A tyrosine on a helix of RimI, the bacterial enzyme that acetylates ribosomal protein S18, lay at the heart of the site addressed by this 76-residue minibinder. Acidic side chains and an isoleucine surrounded it, and a proline-bearing loop ran nearby. All structures and effects described here were computed, and none was confirmed by experiment.

Target sequence: MQITYRLMTIEDYEEAYDLWIKCGNGLNDKDDSREGIEKYLKRNPTTSFVAVCEGKVVGVILCGHDGRRGIIQHACVSPDHRREGIGAKIVELALDALKAEGINKVLLVAFKKNEGGNAFWESQGFTLRDDLNYRNKALAEMVRIDPDYVKE

Starting binder: MRFDEDDPEDRRRFYLRAMYFFLRHYLDLPREEALARLRRMLRSYAGDDEALVEAMAREVYQAVEEGREPPGYVER

Co-folded model of the target and the binder:
């Protein structure tokens, strides 16, 4: 078994979408459309990576920055390849790429109930900030795709 | 409704919904090419069960043609 790592390109979209579905990432019909991901990769061409095993994408990290802060948007590893160090490696690659562009801090959000994901991020040195409010505002209508949410 | 990943019907409903949004990205392609991409994705879910792949492909394609978004998280 040999794992190789390289920059993500839009040609990886179909396999990345499949992985995001399998990993239960939060997805919507605009940002996570092929066009939405292509736009993101064009703006952030050097900071997203895939892990490839036997010609298949088995890990993905979608990551970028706004010139000041890095942001990890989607990170996942195939359930069939977990505990093989792939997650730590794709995070390392993304962080090194951000550092090379002069970024000094990286942020992400994860659902509080995602105990495994939160433990992983702590193990990678991402410190919880519990003194901030996260706020967002939709600028367009979007449809949630992923299944683990009850809308009230 | 919460998603139960151990419930085969919940897994199928989720995949059909995800494939509905997937297929919409390829509406500018010839029908047979869009279907080939859809079938490839469905094989990731259904493995070698070609009858299931074809049944799901028909269901997704019909939903896209009719503009009928499969139900998601709000059904109780």
């Amino acid at each position: 078994m040999q794992i190789t790592y390289r920059l993500m390109t839009i040609e990886d979209y179909e396999e990345a979408y499949d992985l995001w579905i399998k990993c239960g990432n939060g997805l919507n019909d605009k940002d996570d459309s092929r066009e939405g991901i292509e736009k993101y990769l064009k703006r952030n061409p050097t900071t997203s990576f895939v892990a490839v095993c036997e010609g298949k994408v088995v890990g993905v990290i979608l990551c970028g920055h706004d010139g000041r802060r890095g942001i990890i948007q989607h990170a996942c590893v195939s359930p069939d390849h977990r505990r093989e160090g792939i997650g730590a490696k794709i995070v390392e690659l993304a962080l090194d790429a951000l550092k090379a562009e002069g970024i000094n801090k990286v942020l992400l959000v994860a659902f509080k109930k995602n105990e495994g994901g939160n433990a992983f991020w702590e193990s990678q040195g991402f410190t919880l900030r519990d003194d901030l409010n996260y706020r967002n505002k939709a600028l367009a209508e979007m449809v949630r795709i992923d299944p683990d949410y009850v809308k009230e | 409704m919460r998603f139960d990943e151990d419930d085969p019907e919940d897994r199928r409903r989720f995949y059909l919904r995800a494939m509905y949004f997937f297929l919409r990205h390829y509406l500018d392609l010839p029908r047979e090419e869009a279907l080939a991409r859809l079938r490839r994705m469905l094989r990731s879910y259904a493995g070698d069960d070609e009858a299931l792949v074809e049944a799901m492909a028909r269901e997704v394609y019909q939903a896209v043609e009719e503009g009928r978004e499969p139900p998601g998280y709000v059904e109780r």

Every mutation was made in the binder, and each variant was built from and compared with the running best, initially the starting design.

## Variant 1: F22A, Y26I

Both mutations fell in the binder's first helix. F22 had packed against target E14 and Y17, while Y26 had hydrogen-bonded to E14 and touched R34. The pair was predicted to disfavor binding strongly, and no reliable binding pose emerged. Removing both rings probably stripped cover from the target helix, though their separate effects were unknown.

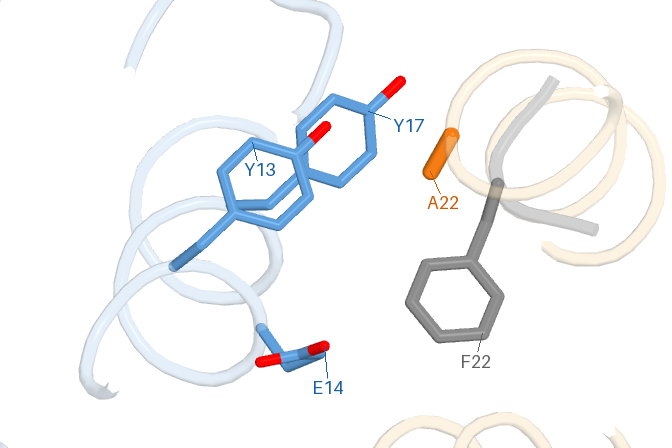
F22A near target Y13, E14 and Y17, with the old side chain gray, the new one orange and the target's residues blue. The close-ups each come from a single predicted structure, whose polar contacts are dashed; the description keeps to bonds found in a majority of the models.

## Variant 2: F14L, F21Y, Y73S

In the first helix, F14 had touched target I21, D146 and P147, and F21 had touched D29, V143 and I145. Loop residue Y73 had rested on P147. One would expect this variant to bind about as tightly as the running best. L14 and Y21 kept the same partners, suggesting that they were adequate substitutes, while S73 lost hold of the target. The starting design was retained.

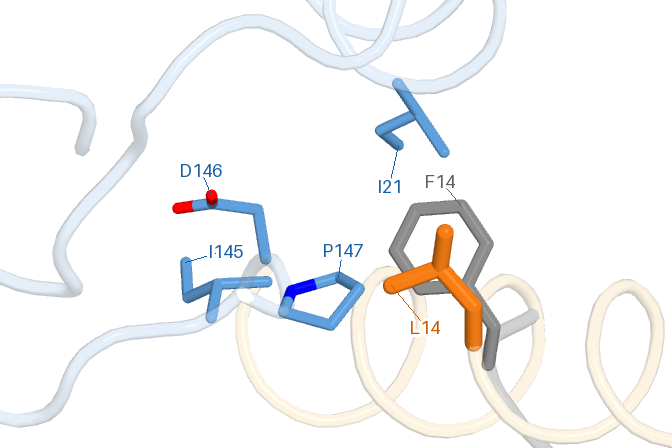
F14L beside target I21, I145, D146 and P147.

## Variant 3: F3L, Y15M, R37K

Loop residue F3 had packed on target P147, first-helix Y15 on I21, and second-helix R37 had formed a salt bridge with E14. The predicted affinity came out far behind, with no dependable pose. Lysine preserved the positive charge, so the lost rings were plausible causes, but neither was tested alone.

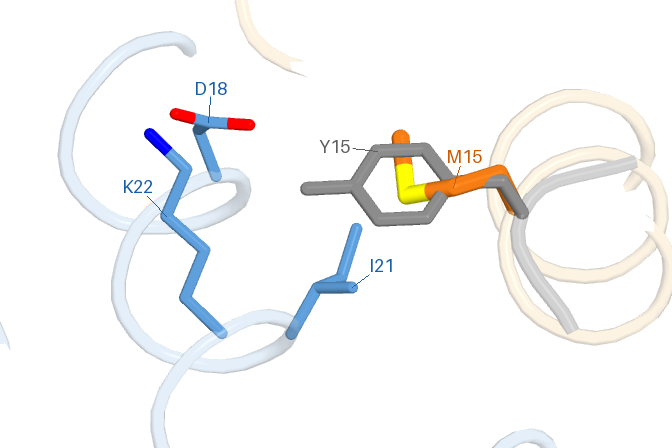
Y15M, laid onto the earlier design's pose, near target D18, I21 and K22.

## Variant 4: F21L, F22L, E69M

Binder F21 had lain against target D29, V143 and I145, and F22 against E14 and Y17. Loop residue E69 had only grazed V143. These mutations greatly weakened the modelled association and left its geometry uncertain. Leucine is hydrophobic but lacks a broad, flat face, which one or both helix positions may have needed.

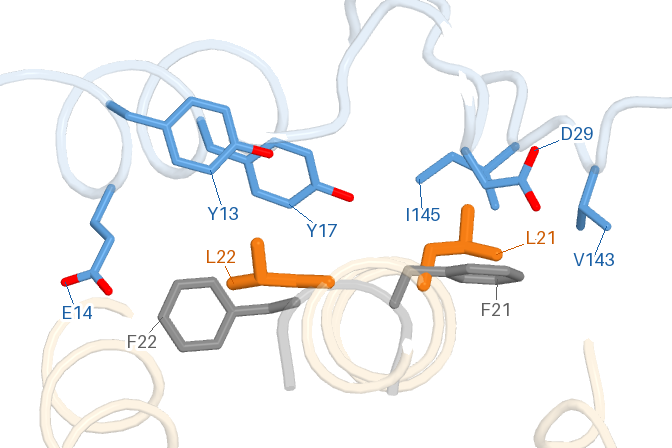
F21L and F22L amid target Y13, E14, Y17, D29, V143 and I145.

## Variant 5: R17Q, V74D

Binder R17, in the first helix, had hydrogen-bonded to the backbone of target R144, and loop residue V74 had brushed K151. The substitutions were computed to weaken binding, and no pose was trustworthy. Glutamine may have been too short to reach that backbone, and both mutations added negative net charge toward an acidic site.

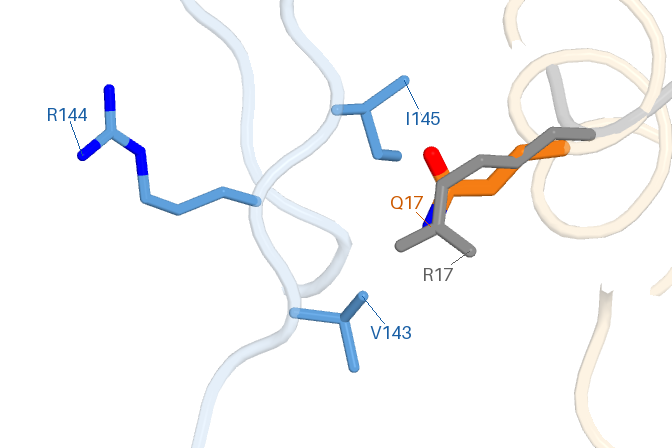
R17Q beside target V143, R144 and I145.

## Variant 6: R24H, S44K

First-helix R24 had made marginal contact with target D29, while second-helix S44 had hydrogen-bonded to D18 and K22. Together the mutations strongly disfavored binding in the prediction, which settled on no clear pose. A lysine at 44 might have been repelled by target K22, although R24H also removed a charge near D29.

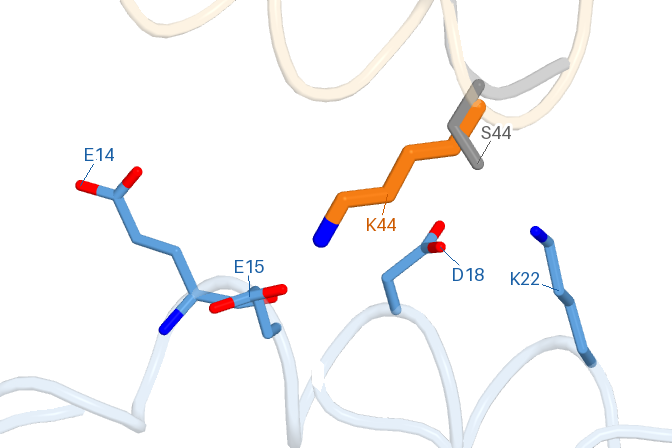
S44K, laid onto the earlier design's pose, near target E14, E15, D18 and K22.

## Variant 7: M19I, H25I

In the first helix, M19 had packed on target Y17 and H25 on S33. This variant would be expected to bind far more weakly, and it could not be placed reliably. Isoleucine branches close to the backbone, so it may have crowded the helix or fallen short of the target at either position.

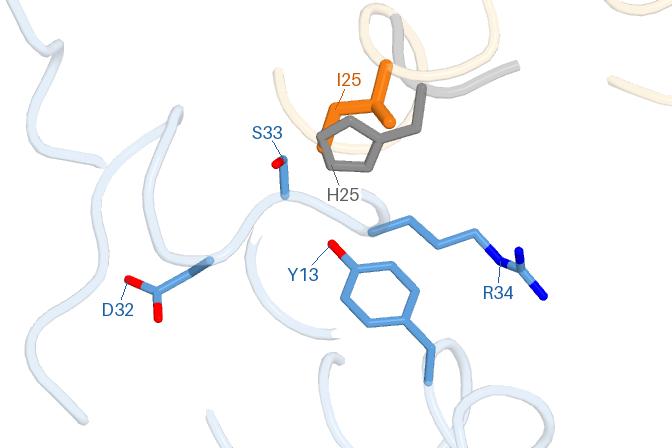
H25I near target Y13, D32, S33 and R34.

## Variant 8: F21L, M41F

Binder F21 had touched target D29, V143 and I145, and second-helix M41 had lain along E14 and D18. Computed affinity fell far behind the running best, without a convincing pose. F21L had now appeared in two poor variants, but a rigid ring replacing the pliable methionine could also have been responsible.

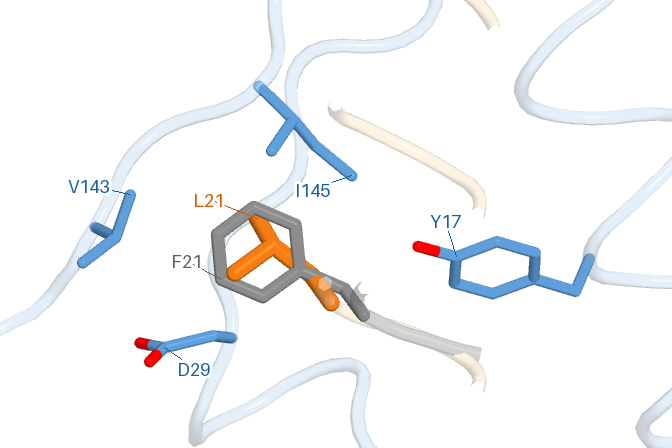
F21L among target Y17, D29, V143 and I145.

## Variant 9: F21D, Y26F

Binder F21 had covered target V143 and I145 beside D29, and Y26 had contacted E14 and R34. The predicted association was greatly weakened, and no firm pose remained. Y26F removed only a hydroxyl, whereas F21D put a negative charge beside an aspartate and hydrophobic side chains, making it the likelier cause.

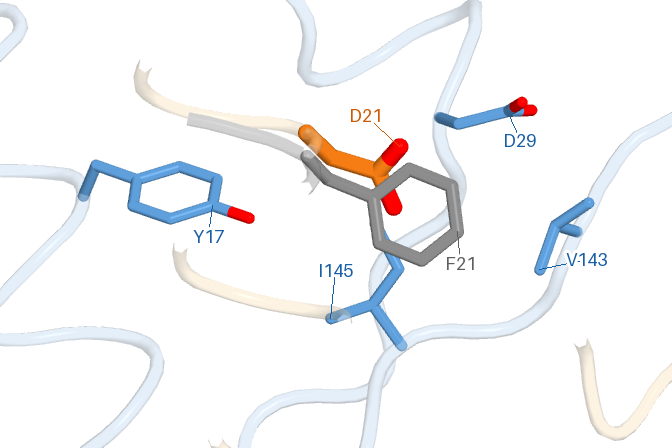
F21D among target Y17, D29, V143 and I145.

## Variant 10: M1R, Y26R

The binder's terminal M1 had no lasting target contact, while Y26 had bonded to target E14 and leaned on R34. These mutations were predicted to weaken binding severely, leaving the pose unresolved. Arginine at 26 could in principle pair with E14, but it probably lost ring packing and met repulsion from R34.

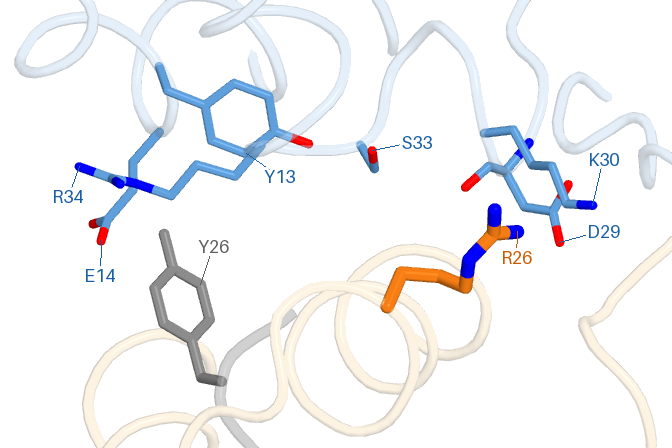
Y26R, laid onto the earlier design's pose, near target Y13, E14, S33 and R34.

## Variant 11: A18N, R76N

First-helix A18 had packed on target I21 and hydrogen-bonded through its backbone to Y17. Terminal R76 had no steady partner. The pair disfavored binding in the model. Yet N18 kept those contacts and reached target I145, binder R17 also engaged I145, and binder R24 formed a salt bridge with D29. The contacts did not explain the decline; burying a polar amide among hydrophobic residues may have carried a cost.

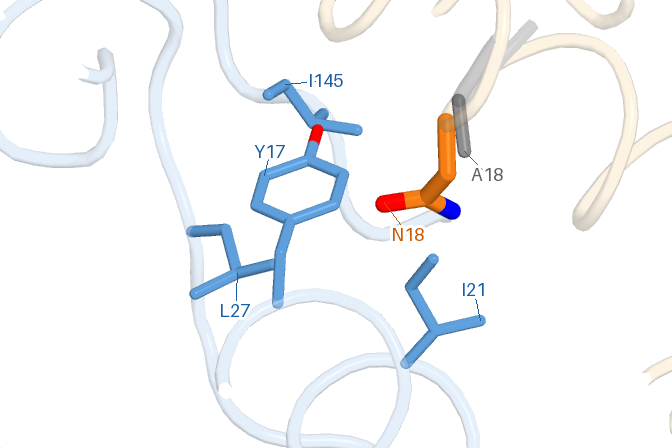
A18N among target Y17, I21, L27 and I145.

## Variant 12: H25E, M41F

Binder H25 had rested on target S33, and M41 on E14 and D18. One would expect much weaker binding from this variant, which yielded no credible pose. Glutamate near target D32 may have been repelled, while M41F, present in another poor variant, remained equally suspect.

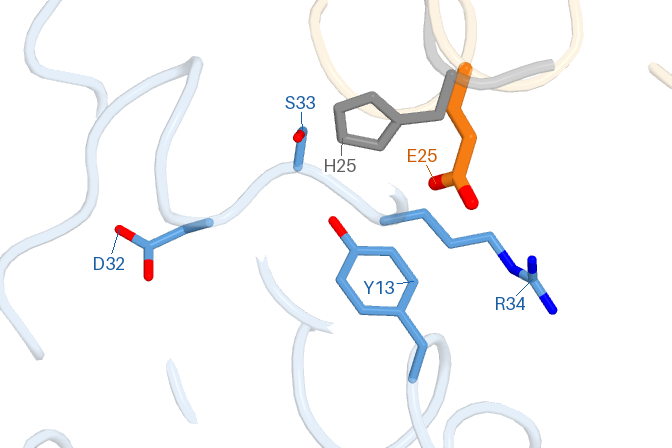
H25E, laid onto the earlier design's pose, near target Y13, D32, S33 and R34.

## Variant 13: M1A, Y73D

Of these binder loop residues, M1 had no regular partner and Y73 had packed on target P147. Predicted affinity came out about even. Neither replacement held the target, so, as with Y73S, that tyrosine's contact appeared dispensable. The starting design remained the running best.

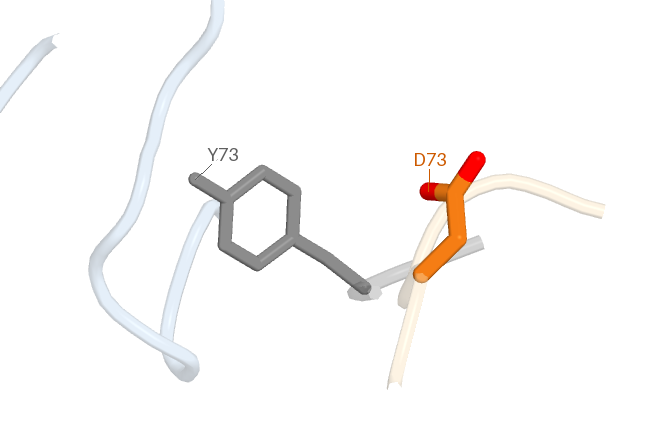
Y73D, with the old binder laid onto the new pose and no target residue close enough to draw.

## Variant 14: F21I, Y26I

Binder F21 had packed on target D29, V143 and I145, and Y26 had met E14 and R34. The double mutation sharply weakened the computed association and gave no reliable pose. Every variant lacking a ring at 21 or 26 had fared badly, suggesting that hydrophobicity alone was insufficient, though none isolated either position.

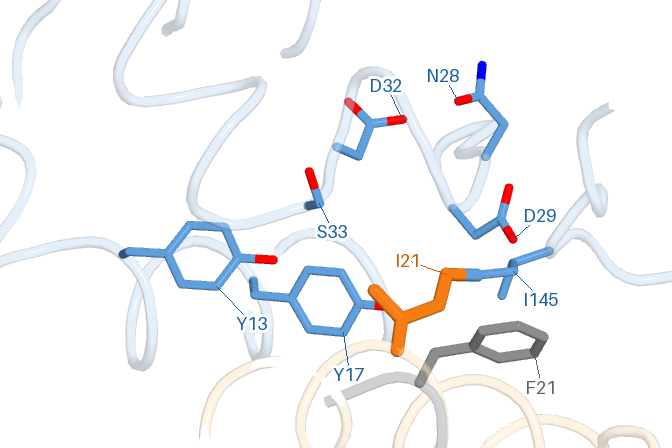
F21I near target Y17, D29, S33 and I145.

## Variant 15: H25M, S44L

First-helix H25 had touched target S33, and second-helix S44 had hydrogen-bonded to D18 and K22. These mutations were predicted to strengthen binding, and both were carried into a new running best.

M25 reached target Y13, Y17 and R34 as well as S33. L44 packed on E15 and D18, with a backbone hydrogen bond to K22. Binder A18 gained packing on Y17, while Y26 lost its bond to E14. Broader packing probably outweighed the lost polar contacts. Flexible, uncharged methionine may have fitted where isoleucine and glutamate had not, though the credit could not be divided between the mutations.

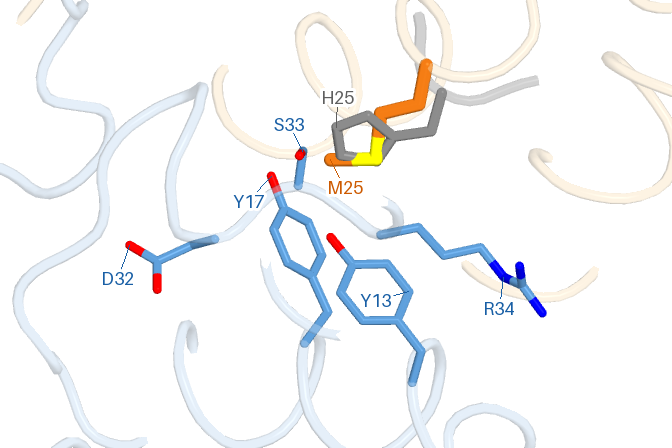
H25M among target Y13, Y17, D32, S33 and R34.

## Variant 16: F14A, F22L, L44I

In the new running best, F14 had touched target I145, D146 and P147; F22 had covered Y13, E14 and Y17; and L44 had contacted E15, D18 and K22. The combination strongly disfavored modelled binding, with no secure pose. Every variant replacing F22 had done poorly, pointing to that ring, but alanine at 14 or a differently branched side chain at 44 could have contributed.

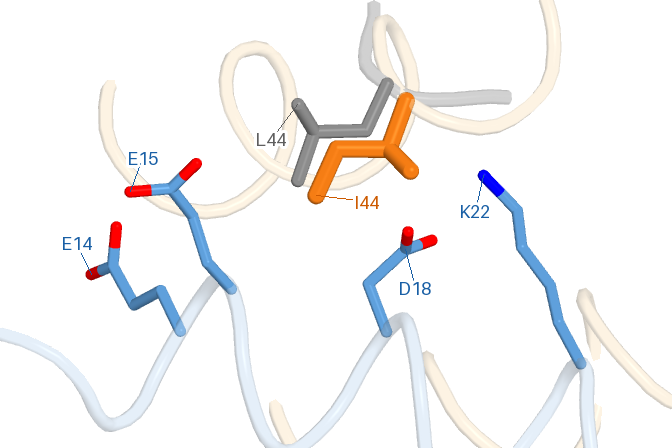
L44I, laid onto the earlier design's pose, near target E14, E15, D18 and K22.

## Variant 17: Y15R, R40W, E69N

Binder Y15 had hydrogen-bonded to target D18 and packed on I21, second-helix R40 had formed a salt bridge with E14, and loop residue E69 had skimmed V143. This variant would be expected to bind about as tightly as the running best, and it was not carried forward.

R15 formed a salt bridge with D18 and still touched I21, W40 packed on E14, and N69 made no steady contact. Binder Y26 regained its bond to E14 but left R34, and L44 lost E15 and K22. Gains and losses apparently balanced.

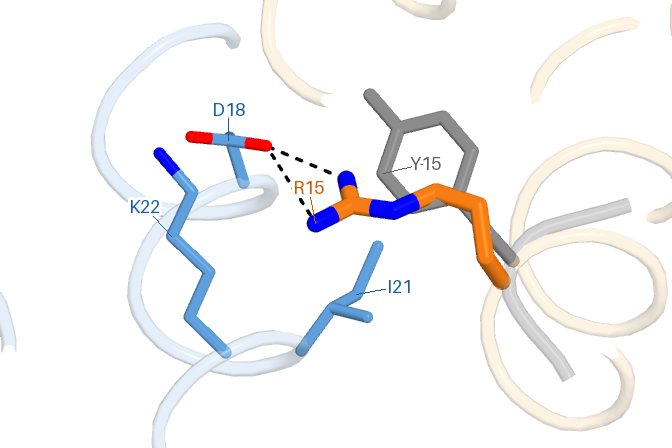
Y15R beside target D18, I21 and K22.

## Variant 18: R37K, Y73F, E75Y

Second-helix R37 had formed a salt bridge with target E14. In the running best, neither Y73 nor E75, in the binder's terminal loop, had held the target steadily. Predicted affinity came out ahead, and all three mutations were kept.

F73 and Y75 both packed on target P147 and made backbone-to-backbone hydrogen bonds with D148. Y75 also touched Y149, and binder V74 gained V150. K37 scarcely reached E14, and Y26 lost R34. The gain probably came from docking the tail, since aromatic rings pack well on proline and a negative charge near D148 was removed. R37K was evidently tolerable here, making it a less likely cause of variant 3's decline.

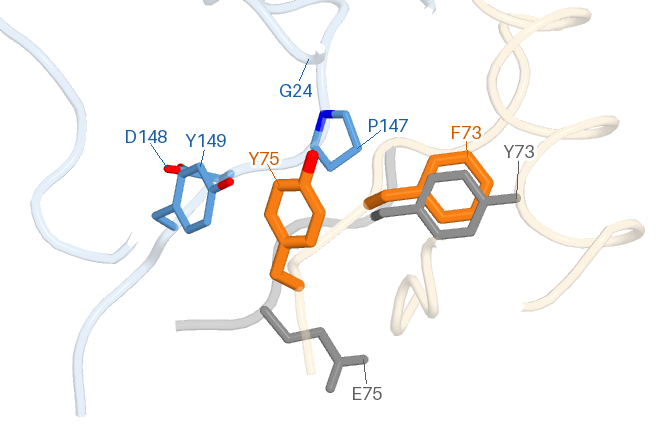
E75Y and Y73F near target G24, P147, D148 and Y149, with the old binder laid onto the new pose.

## Variant 19: F3Y, F14T

Binder loop residue F3 had packed on target P147, and first-helix F14 on I21, I145, D146 and P147. The mutations strengthened the predicted association, and both were kept.

Y3 retained P147, and T14 touched only that proline. Binder Y15 added packing on target D18, Y26 recovered R34, and Y75 packed on D148. A smaller residue at 14 may have let its neighbors settle closer, but the contacts did not clearly explain the gain, and F3Y could have contributed.

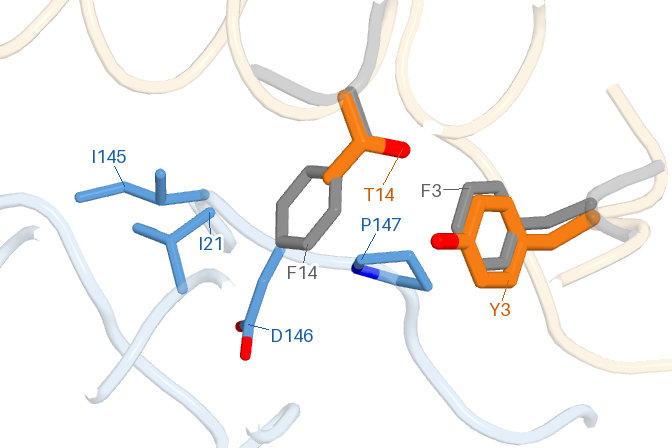
F14T and F3Y near target I21, I145, D146 and P147.

## What the target wants

Variant 19 was the overall best, with a confidently modelled interface and far better predicted binding than the start. It carried F3Y, F14T, H25M, R37K, S44L, Y73F and E75Y.

Final binder: MRYDEDDPEDRRRTYLRAMYFFLRMYLDLPREEALAKLRRMLRLYAGDDEALVEAMAREVYQAVEEGREPPGFVYR

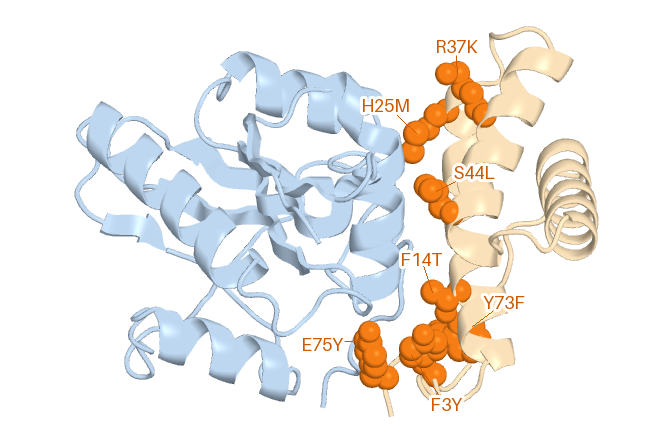
The final complex, with the target pale blue, the binder pale orange and the side chains that differ from the start as orange spheres.

The predictions favored a hydrophobic face around target Y17 and I21, with a small A18, methionines at 19, 25 and 41, and leucine at 44. They favored rings at binder positions 21, 22 and 26: phenylalanine or tyrosine against V143 and I145, phenylalanine against Y17, and tyrosine against R34.

At the polar margin, the best model had binder K37 and R40 in salt bridges with target E14, Y15 bonded to D18, and R17 bonded to the backbone of R144 and I145. Around target P147, the predictions favored rings at 3, 73 and 75, with the tail's backbone paired to D148. Position 14 needed no ring.

The predictions disfavored variants with aliphatic residues at 21, 22 or 26, acids at 21 or 25, positive charges at 26 or 44, isoleucine at 19, 25 or 44, asparagine at 18, glutamine at 17, or phenylalanine at 41. Because mutations always came in groups, each of these preferences remained an inference.